# Designing an antibody against an HTH LytTR-type domain

A tyrosine sits in a loop of the target, an HTH LytTR-type domain-containing protein from Clostridia, with an asparagine and a histidine beside it. The binder is an antibody Fv directed at this loop.

Target sequence: MKLIVNQDLQIPETEITIRCACMDSRLERLINQIRQYAFSLTGYQEDKEYQLPLDQIFFMDTVDGKTFLYLEKEVYTCRDTLTSLEERLSRTSFTRISKSCLVNTSFLKSVRPLYNHRLEAILQNGEKLIITRNYIEPLKEKLKGANL

Starting design: VH: EVQLQESGPSLVKPSQTLSLTCSVTGDSVSSSDWSWIRKFPGNKLEYMGYIEDDGDIYYHPSLKSRISITRDTSKNQYYLQLNSVTTEDTATYYCARSDLEYWGQGTSVTVSS VL: DIVLTQSPATLSVTPGDSVSLSCRASQSVSARFHWYQQKSHESPRLLIKYISERNSGIPSRFSGSGSGTDFTLSINSVETEDFGMYFCQQDYSDPQTFGGGTKLEIK

Predicted complex (target, then binder):
């Protein structure tokens, strides 16, 4: 893989151009990581507004109708619904793993089987999440071609 | 520390409804999945169904028309209701956490006229 | 439904013998395969989960092996407390199913 960086002070925003003969799974994952690095979400803590880089968010869940964003050590509320976030983030490393949870697959360390067709996901920070039966195949598709 | 206890009638007449209660201590009914399993005379085990931590349910297809599993999170209990019983429903009924690590002691139910 | 066929139906042994109990599935169950013990007048006890993982508190004389459709529970040096019924179970496909059991009895 060849990396070319051209600095031009007249460019109003950074451009990333990828030239390839064939789109494969490794390149697609790289593109998804680039997308989530370039985006942020608005989170709230104690009524203060924060811009949270998407690549720092480990997972999101819904508890009692409220959406929460989980960074490595901090939690923020979010005004978007989990369904809205799932749609907006469909071309990133995020994927739905249950009715109430989206995970950033960039932080996924391992999975193991559980009862009732569930899986337990372990994230890089040690967090444990439950993948429910209907979300196993979507997760496998999101991870297609990943090295384990 | 997790304990389960079945309660209910030991004798039910054919065509009636069997109702059983599982009382849970040491864990929350709303934080795990909970199952009903029965053992027939002759040592055949049948997994009847379960209720998930979010309240979704699954029933064995052969029982689906007459089984109901519900819960009461305030009492930390979950329930089995089996309608229109026959002598073929005579069994020992167990409640269990769905990982099947913790079981109740079982309650023997006879269906007889 | 996935049928689990256990053999033998009864196994008569002397304490100290080593034994193997067989369970065969009608189709692959991947790793979602488990073993239980049930003694008289007791509830089933989870022994082995996910083919070969001993549950907490289970003695090391119990071991599980197999893959796909053929699974084995082994007991090295049977103790008097080990006599009773043994069941296999799958939770790969709904409905979850149990085997018919193997009775381990004193010779």
């Amino acid at each position: 893989m060849k990396l070319i960086v051209n600095q031009d002070l007249q460019i109003p925003e950074t451009e990333i151009t990828i030239r390839c003969a064939c789109m494969d799974s490794r390149l697609e994952r790289l593109i998804n990581q680039i997308r989530q690095y370039a985006f942020s979400l608005t989170g709230y803590q104690e009524d203060k507004e924060y811009q949270l880089p998407l690549d720092q968010i480990f997972f999101m869940d819904t508890v009692d109708g409220k959406t929460f964003l989980y960074l490595e050590k901090e939690v923020y509320t979010c005004r978007d619904t989990l369904t809205s976030l799932e749609e907006r983030l469909s071309r990133t490393s995020f994927t739905r793993i249950s009715k109430s949870c989206l995970v950033n697959t960039s932080f996924l360390k391992s999975v193991r089987p559980l009862y009732n067709h569930r899986l337990e996901a372990i994230l890089q920070n040690g967090e444990k999440l439950i993948i429910t039966r209907n979300y196993i195949e979507p997760l496998k598709e999101k991870l297609k071609g990943a090295n384990l | 520390e997790v304990q389960l206890q079945e309660s209910g009638p030991s004798l039910v007449k054919p065509s009636q409804t069997l109702s059983l209660t599982c009382s849970v201590t040491g864990d929350s009914v709303s934080s795990s999945d909970w199952s009903w399993i029965r053992k027939f005379p002759g040592n055949k085990l049948e997994y009847m169904g379960y209720i998930e931590d979010d309240g979704d349910i699954y029933y064995h297809p052969s029982l689906k028309s007459r089984i109901s599993i519900t819960r009461d999170t305030s009492k930390n209990q979950y329930y089995l209701q089996l309608n229109s019983v026959t002598t073929e429903d005579t069994a020992t009924y167990y409640c269990a956490r769905s990982d099947l690590e913790y079981w109740g002691q079982g309650t023997s139910v006879t269906v007889s006229s | 439904d996935i049928v689990l066929t256990q053999s033998p139906a009864t196994l008569s042994v002397t304490p100290g013998d080593s034994v193997s109990l067989s369970c065969r599935a009608s189709q692959s169950v991947s790793a979602r395969f488990h073993w239980y013990q049930q003694k008289s007048h007791e509830s089933p006890r989870l022994l082995i989960k996910y083919i070969s993982e001993r549950n907490s508190g289970i003695p090391s004389r119990f071991s599980g092996s197999g893959s796909g459709t053929d699974f084995t529970l082994s007991i090295n040096s049977v103790e008097t407390e080990d006599f009773g019924m043994y069941f296999c179970q799958q939770d790969y496909s709904d409905p979850q199913t149990f085997g018919g059991g193997t009775k381990l009895e004193i010779k």

All structures here are predictions, and effects on binding are computed from their interfaces rather than measured. Numbering is sequential along each chain, not by an antibody scheme. Binder residues are marked heavy or light; all others belong to the target.

The loop comprises Tyr115, Asn116 and His117, flanked by strand residues Pro113, Leu114, Arg118 and Leu119. Nearby are Lys99 in another loop and Arg133 in a helix.

## Heavy E52Y + light Y92R

Q: Heavy Glu52 in CDR-H2 grazes Arg118, and light Tyr92 in CDR-L3 grazes His117. What happens with tyrosine and arginine, respectively?

A: The pair is predicted to diminish binding, so the starting design stays. The variant cannot be placed reliably, but a shift toward positive charge may suit this basic site poorly.

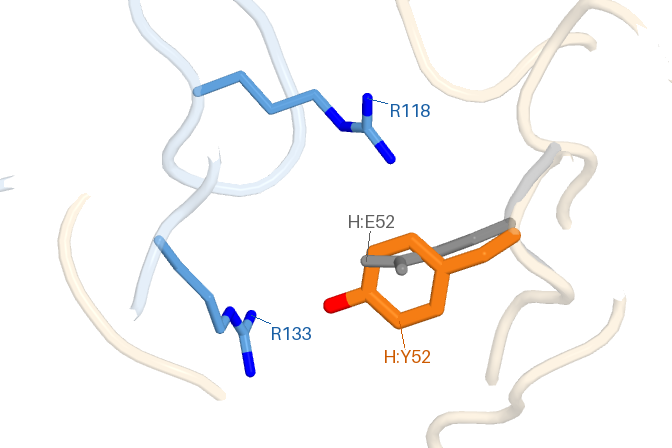
Heavy E52Y overlaid on the earlier pose near Arg118 and Arg133, with the old side chain gray, the new one orange and target residues blue. Throughout, dashed lines are the polar contacts of just the one model drawn; the text goes by what most predictions agree on, which may be fewer bonds.

## Heavy D99Y + light R32I

Q: Heavy Asp99 in CDR-H3 rests against Tyr115. Light Arg32 in CDR-L1 contacts Pro113 and His117 and hydrogen-bonds to the Leu114 and Arg118 backbones. How do tyrosine and isoleucine fare?

A: They are predicted to be tolerated, without gain, and are not kept. Heavy Tyr99 still meets Tyr115, while light Ile32 retains only Pro113. Other contacts rearrange, and new heavy-chain hydrogen bonds to Asn116 and Lys99 may offset the losses.

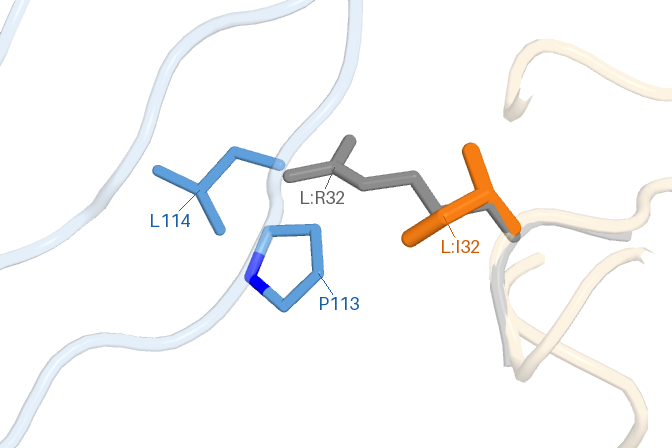
Light R32I near Pro113 and Leu114, with the old binder overlaid on the new pose.

## Heavy D99I + light Y92V

Q: What if branched hydrophobic residues replace heavy Asp99, against Tyr115, and light Tyr92, at the edge of His117?

A: Predicted binding diminishes, and the starting design remains. No dependable structure emerges to show which substitution is responsible.

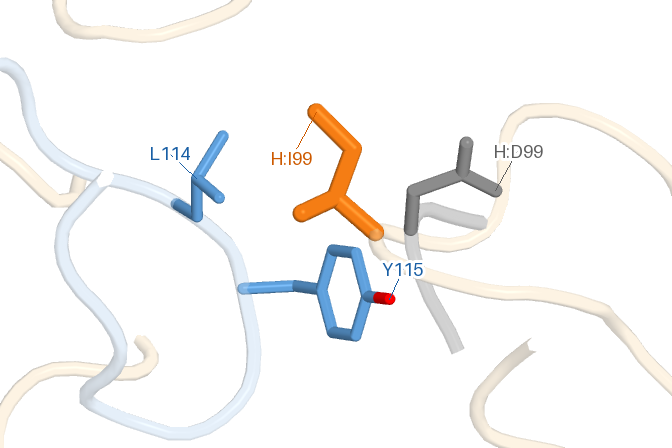
Heavy D99I overlaid on the earlier pose near Leu114 and Tyr115.

## Heavy Y58T + light A31V

Q: Heavy Tyr58 in CDR-H2 brushes Arg133, while light Ala31 in CDR-L1 has no consistent partner. What do threonine and valine bring?

A: The pair is predicted to be advantageous and is carried forward. Heavy Thr58 still brushes Arg133, and light Val31 just reaches Pro113. Extra nonpolar contact may help, but such faint touches do not really explain the gain.

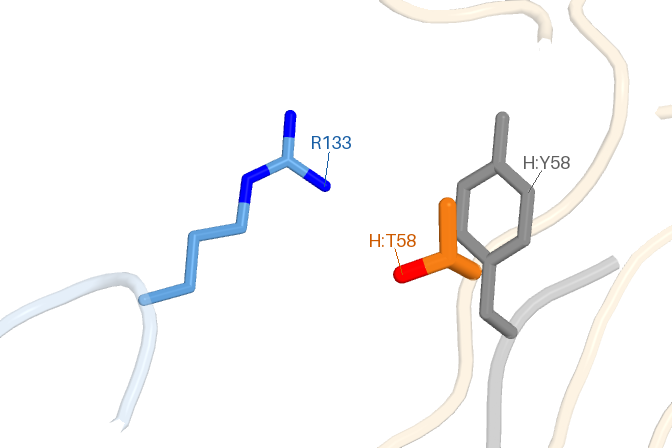
Heavy Y58T beside Arg133.

## Heavy D99K + light Y92E

Q: Heavy Asp99 lies against Tyr115, and light Tyr92 skims His117. What follows from making the first positive and the second negative?

A: This variant is predicted to be severely damaging relative to the best design so far, and is dropped. Its placement is uncertain; lysine may be unwelcome near a basic surface, though its effect is not isolated.

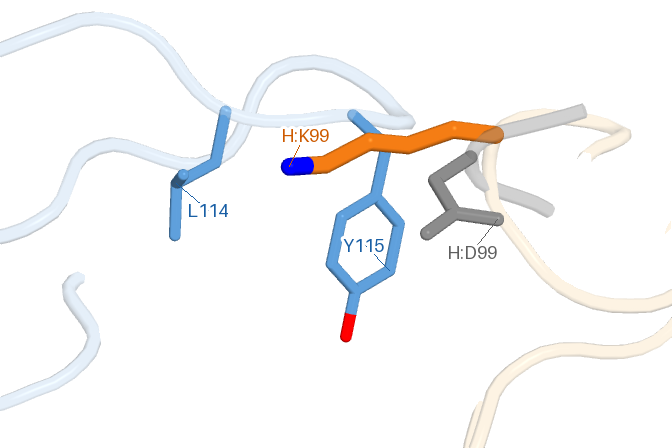
Heavy D99K near Leu114 and Tyr115.

## Light R32S + light Y92N

Q: Light Arg32 spans Pro113, His117 and the Leu114 and Arg118 backbones, while light Tyr92 brushes His117. How do smaller polar residues compare?

A: They are predicted to diminish binding and are set aside. New contacts cannot be assigned, but serine is probably too short to cover arginine's patch.

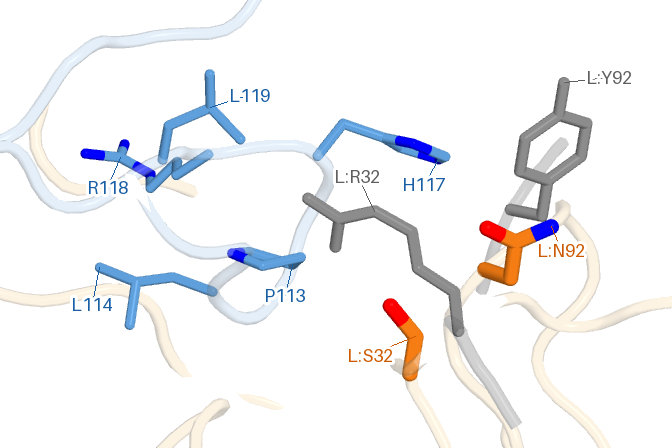
Light R32S + light Y92N around Pro113, Leu114, His117, Arg118 and Leu119.

## Heavy D54I + light R32E

Q: Heavy Asp54 in CDR-H2 forms a salt bridge with Lys99, and light Arg32 bonds to the Leu114 and Arg118 backbones. What do isoleucine and glutamate do?

A: The combination is predicted to be damaging and is discarded. With no trustworthy pose, chemistry offers possible reasons: isoleucine cannot form the salt bridge, and glutamate cannot donate hydrogen bonds to backbone carbonyls.

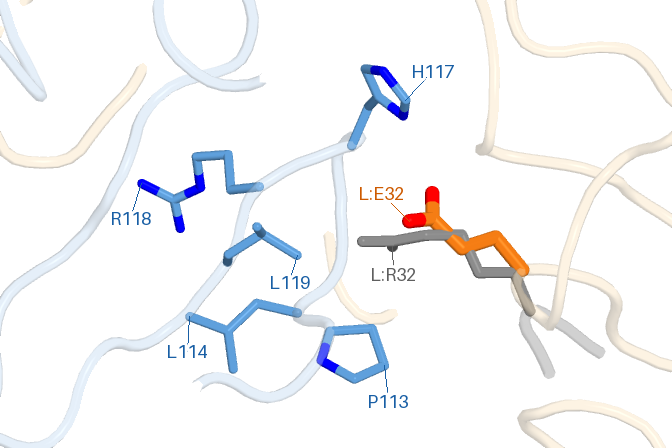
Light R32E near Pro113, Leu114, His117, Arg118 and Leu119.

## Heavy D54E + heavy S98N

Q: Heavy Asp54 pairs with Lys99. Heavy Ser98 in CDR-H3 touches Tyr115 and hydrogen-bonds to Asn116. What if both grow while staying polar?

A: Predicted binding diminishes sharply, and neither substitution is kept. The binding geometry is unresolved. Asparagine might crowd the target loop, or the longer glutamate might misalign the salt bridge.

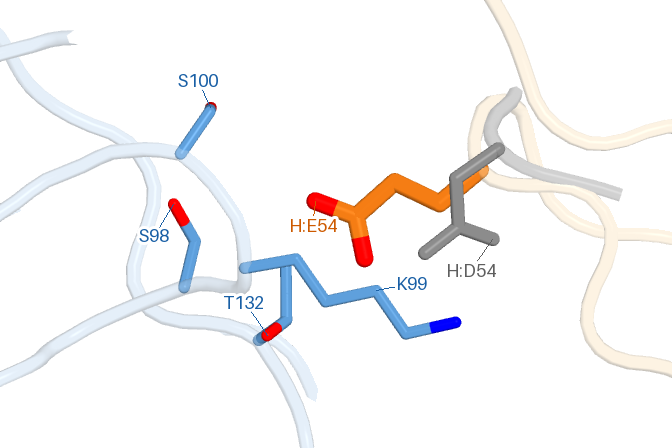
Heavy D54E overlaid on the earlier pose near target Ser98, Lys99, Ser100 and Thr132.

## Heavy S98G + light R32Y

Q: Heavy Ser98 contacts Tyr115 and Asn116, and light Arg32 covers Pro113, His117 and nearby backbone. How does the design respond to glycine and tyrosine?

A: They are predicted to boost binding, giving a new best design so far. Light Tyr32 keeps Pro113, His117 and the Arg118 backbone bond, while heavy Gly98 only skims Tyr115. Heavy Asp33 switches its hydrogen bond from Asn116 to Tyr115, heavy Tyr50 bonds to Asn116, and light Val31 settles against Pro113. Heavy Glu52 and heavy Asp53 lose salt bridges to Arg118, so a better fit around the loop may outweigh those charge pairs.

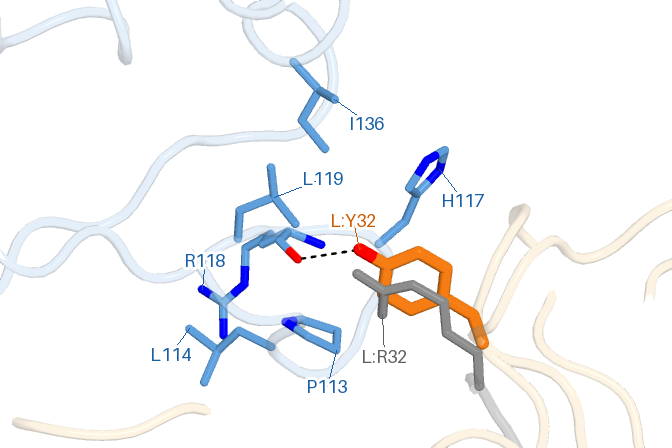
Light R32Y among Pro113, Leu114, His117, Arg118, Leu119 and Ile136.

## Heavy S32N + light Y32W

Q: Heavy Ser32 in CDR-H1 makes no lasting contact. Light Tyr32 meets Pro113, His117 and the Arg118 backbone. What changes with asparagine and tryptophan?

A: This variant is predicted to be advantageous, and both substitutions are carried forward. Light Trp32 lies against Pro113, Tyr115, His117 and Leu119, and its backbone partner becomes Leu114. Heavy Asn32 remains unengaged, so the broad indole ring is the likelier cause, although it is not tested alone.

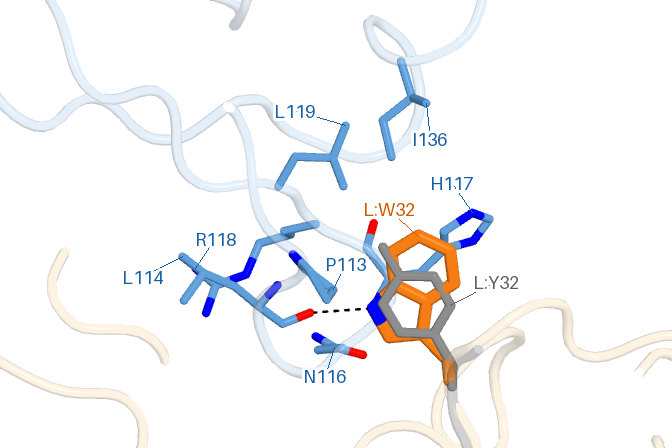
Light Y32W with neighbors including Pro113, Leu114, His117 and Leu119.

## Heavy I57T + light Q96N

Q: Heavy Ile57 in CDR-H2 has no regular target contact, and light Gln96 in CDR-L3 hydrogen-bonds to Asn116. What comes of threonine and a shorter amide?

A: Predicted binding is essentially unchanged, and the pair is not adopted. Light Asn96 preserves the bond, which may explain the tolerance, and heavy Thr57 stays unengaged. Heavy Tyr50 loses its Asn116 bond, and light Tyr50 its packing against Tyr115.

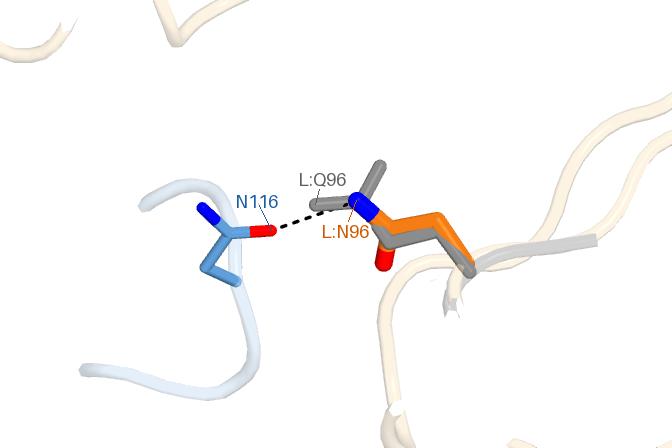
Light Q96N beside Asn116.

## Heavy D33L + heavy D56G

Q: Heavy Asp33 in CDR-H1 touches and bonds to Tyr115 and pairs with Arg118. Heavy Asp56 in CDR-H2 pairs with Lys99. What if leucine and glycine remove both charges?

A: The change is predicted to be tolerated, leaving the best design so far in place. Both salt bridges disappear, as does the contact of light Asp91 with Tyr115. Heavy Leu33 may compensate by nestling against Tyr115 and Asn116 and bonding to Tyr115 through its own backbone.

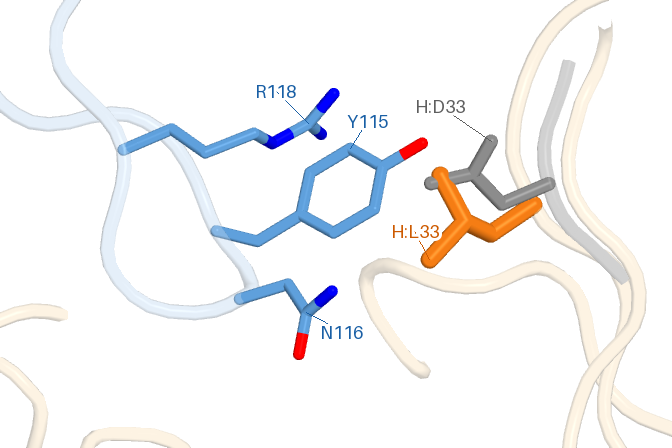
Heavy D33L near Tyr115, Asn116 and Arg118.

## Heavy D33N + light D91S

Q: Heavy Asp33 engages Tyr115 and Arg118. Light Asp91 in CDR-L3 touches Tyr115 and Asn116, bonds to the Asn116 backbone, and pairs backbone to backbone with His117. How do asparagine and serine fare?

A: They are predicted to be strongly damaging and are dropped. No reliable pose is available. Since heavy Asp33 can give way to leucine, suspicion falls on losing light Asp91, though asparagine could also contribute.

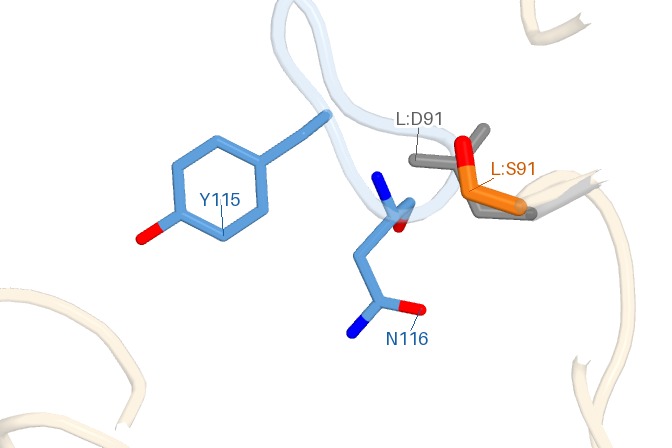
Light D91S overlaid on the earlier pose near Tyr115 and Asn116.

## Light Y50L + light Y92S

Q: Light Tyr50 in CDR-L2 lines Pro113, Leu114 and Tyr115 and bonds to the Tyr115 backbone. Light Tyr92 now rests on His117, bonding to it through its own backbone. What if leucine and serine replace these rings?

A: The pair is predicted to diminish binding, so both tyrosines stay. Light Leu50 reaches only Pro113. Light Ser92 keeps the backbone bond and trades packing for another hydrogen bond to His117, which apparently cannot repay the lost aromatic contacts.

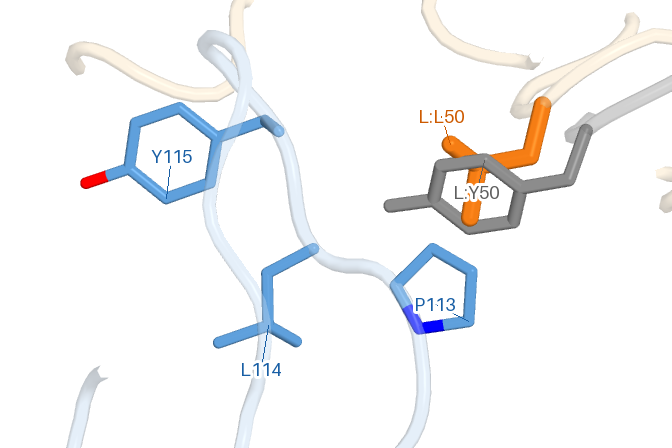
Light Y50L near Pro113, Leu114 and Tyr115.

## Heavy Y50E + light D91N

Q: Heavy Tyr50 in CDR-H2 bonds to Asn116, and light Asp91 contacts Tyr115 through His117. What do glutamate and asparagine do here?

A: Binding is predicted to diminish greatly, and the variant is discarded. Its contacts cannot be established, but either substitution could disturb the hydrogen bonds around Asn116.

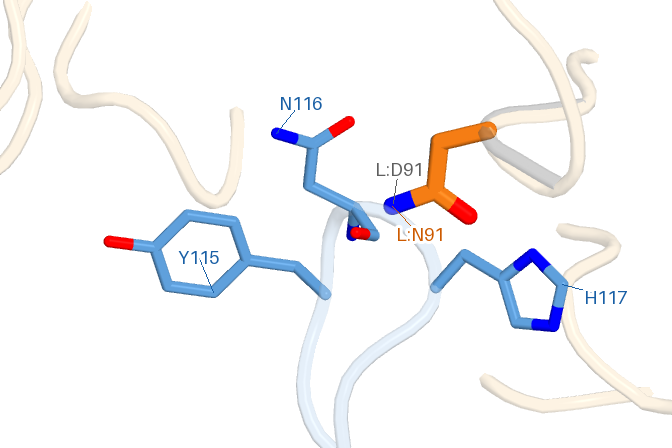
Light D91N overlaid on the earlier pose near Tyr115, Asn116 and His117.

## The final design

The overall best carries heavy S32N + Y58T + S98G and light A31V + R32W. It is predicted to bind far better than the start, with moderate confidence in its modelled interface.

Final sequence: VH: EVQLQESGPSLVKPSQTLSLTCSVTGDSVSSNDWSWIRKFPGNKLEYMGYIEDDGDITYHPSLKSRISITRDTSKNQYYLQLNSVTTEDTATYYCARGDLEYWGQGTSVTVSS VL: DIVLTQSPATLSVTPGDSVSLSCRASQSVSVWFHWYQQKSHESPRLLIKYISERNSGIPSRFSGSGSGTDFTLSINSVETEDFGMYFCQQDYSDPQTFGGGTKLEIK

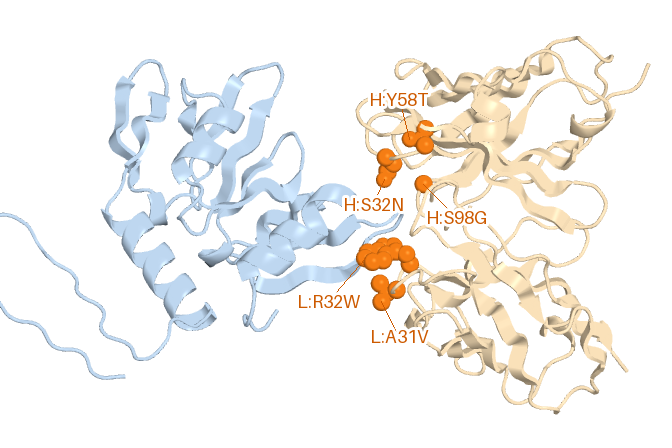
The final complex, with the target pale blue, the binder pale orange and side chains that differ from the start as orange spheres.

## What this target wants

The predictions favor a close fit around Pro113 through Leu119. Because substitutions come in pairs, individual preferences are inferences.

On the light chain, they favor a large aromatic at position 32, ideally tryptophan, with light Val31 and light Tyr50 covering Pro113 and light Tyr92 against His117. Light Asp91 holds the loop backbone, an amide at light 96 bonds to Asn116, and light Asp94 pairs with Arg133.

On the heavy chain, they favor glycine at 98 and a tyrosine at 50 that bonds to Asn116. Against Tyr115, heavy 33 accepts aspartate or leucine, and heavy 99 aspartate or tyrosine. Several salt bridges to Arg118 and Lys99 appear dispensable.

The predictions argue against serine or glutamate at light 32, asparagine at heavy 98, and adding lysine or arginine at the interface. Every variant replacing light Tyr50, light Asp91, light Tyr92, heavy Tyr50 or heavy Asp54 is predicted to bind less well, so these are best retained.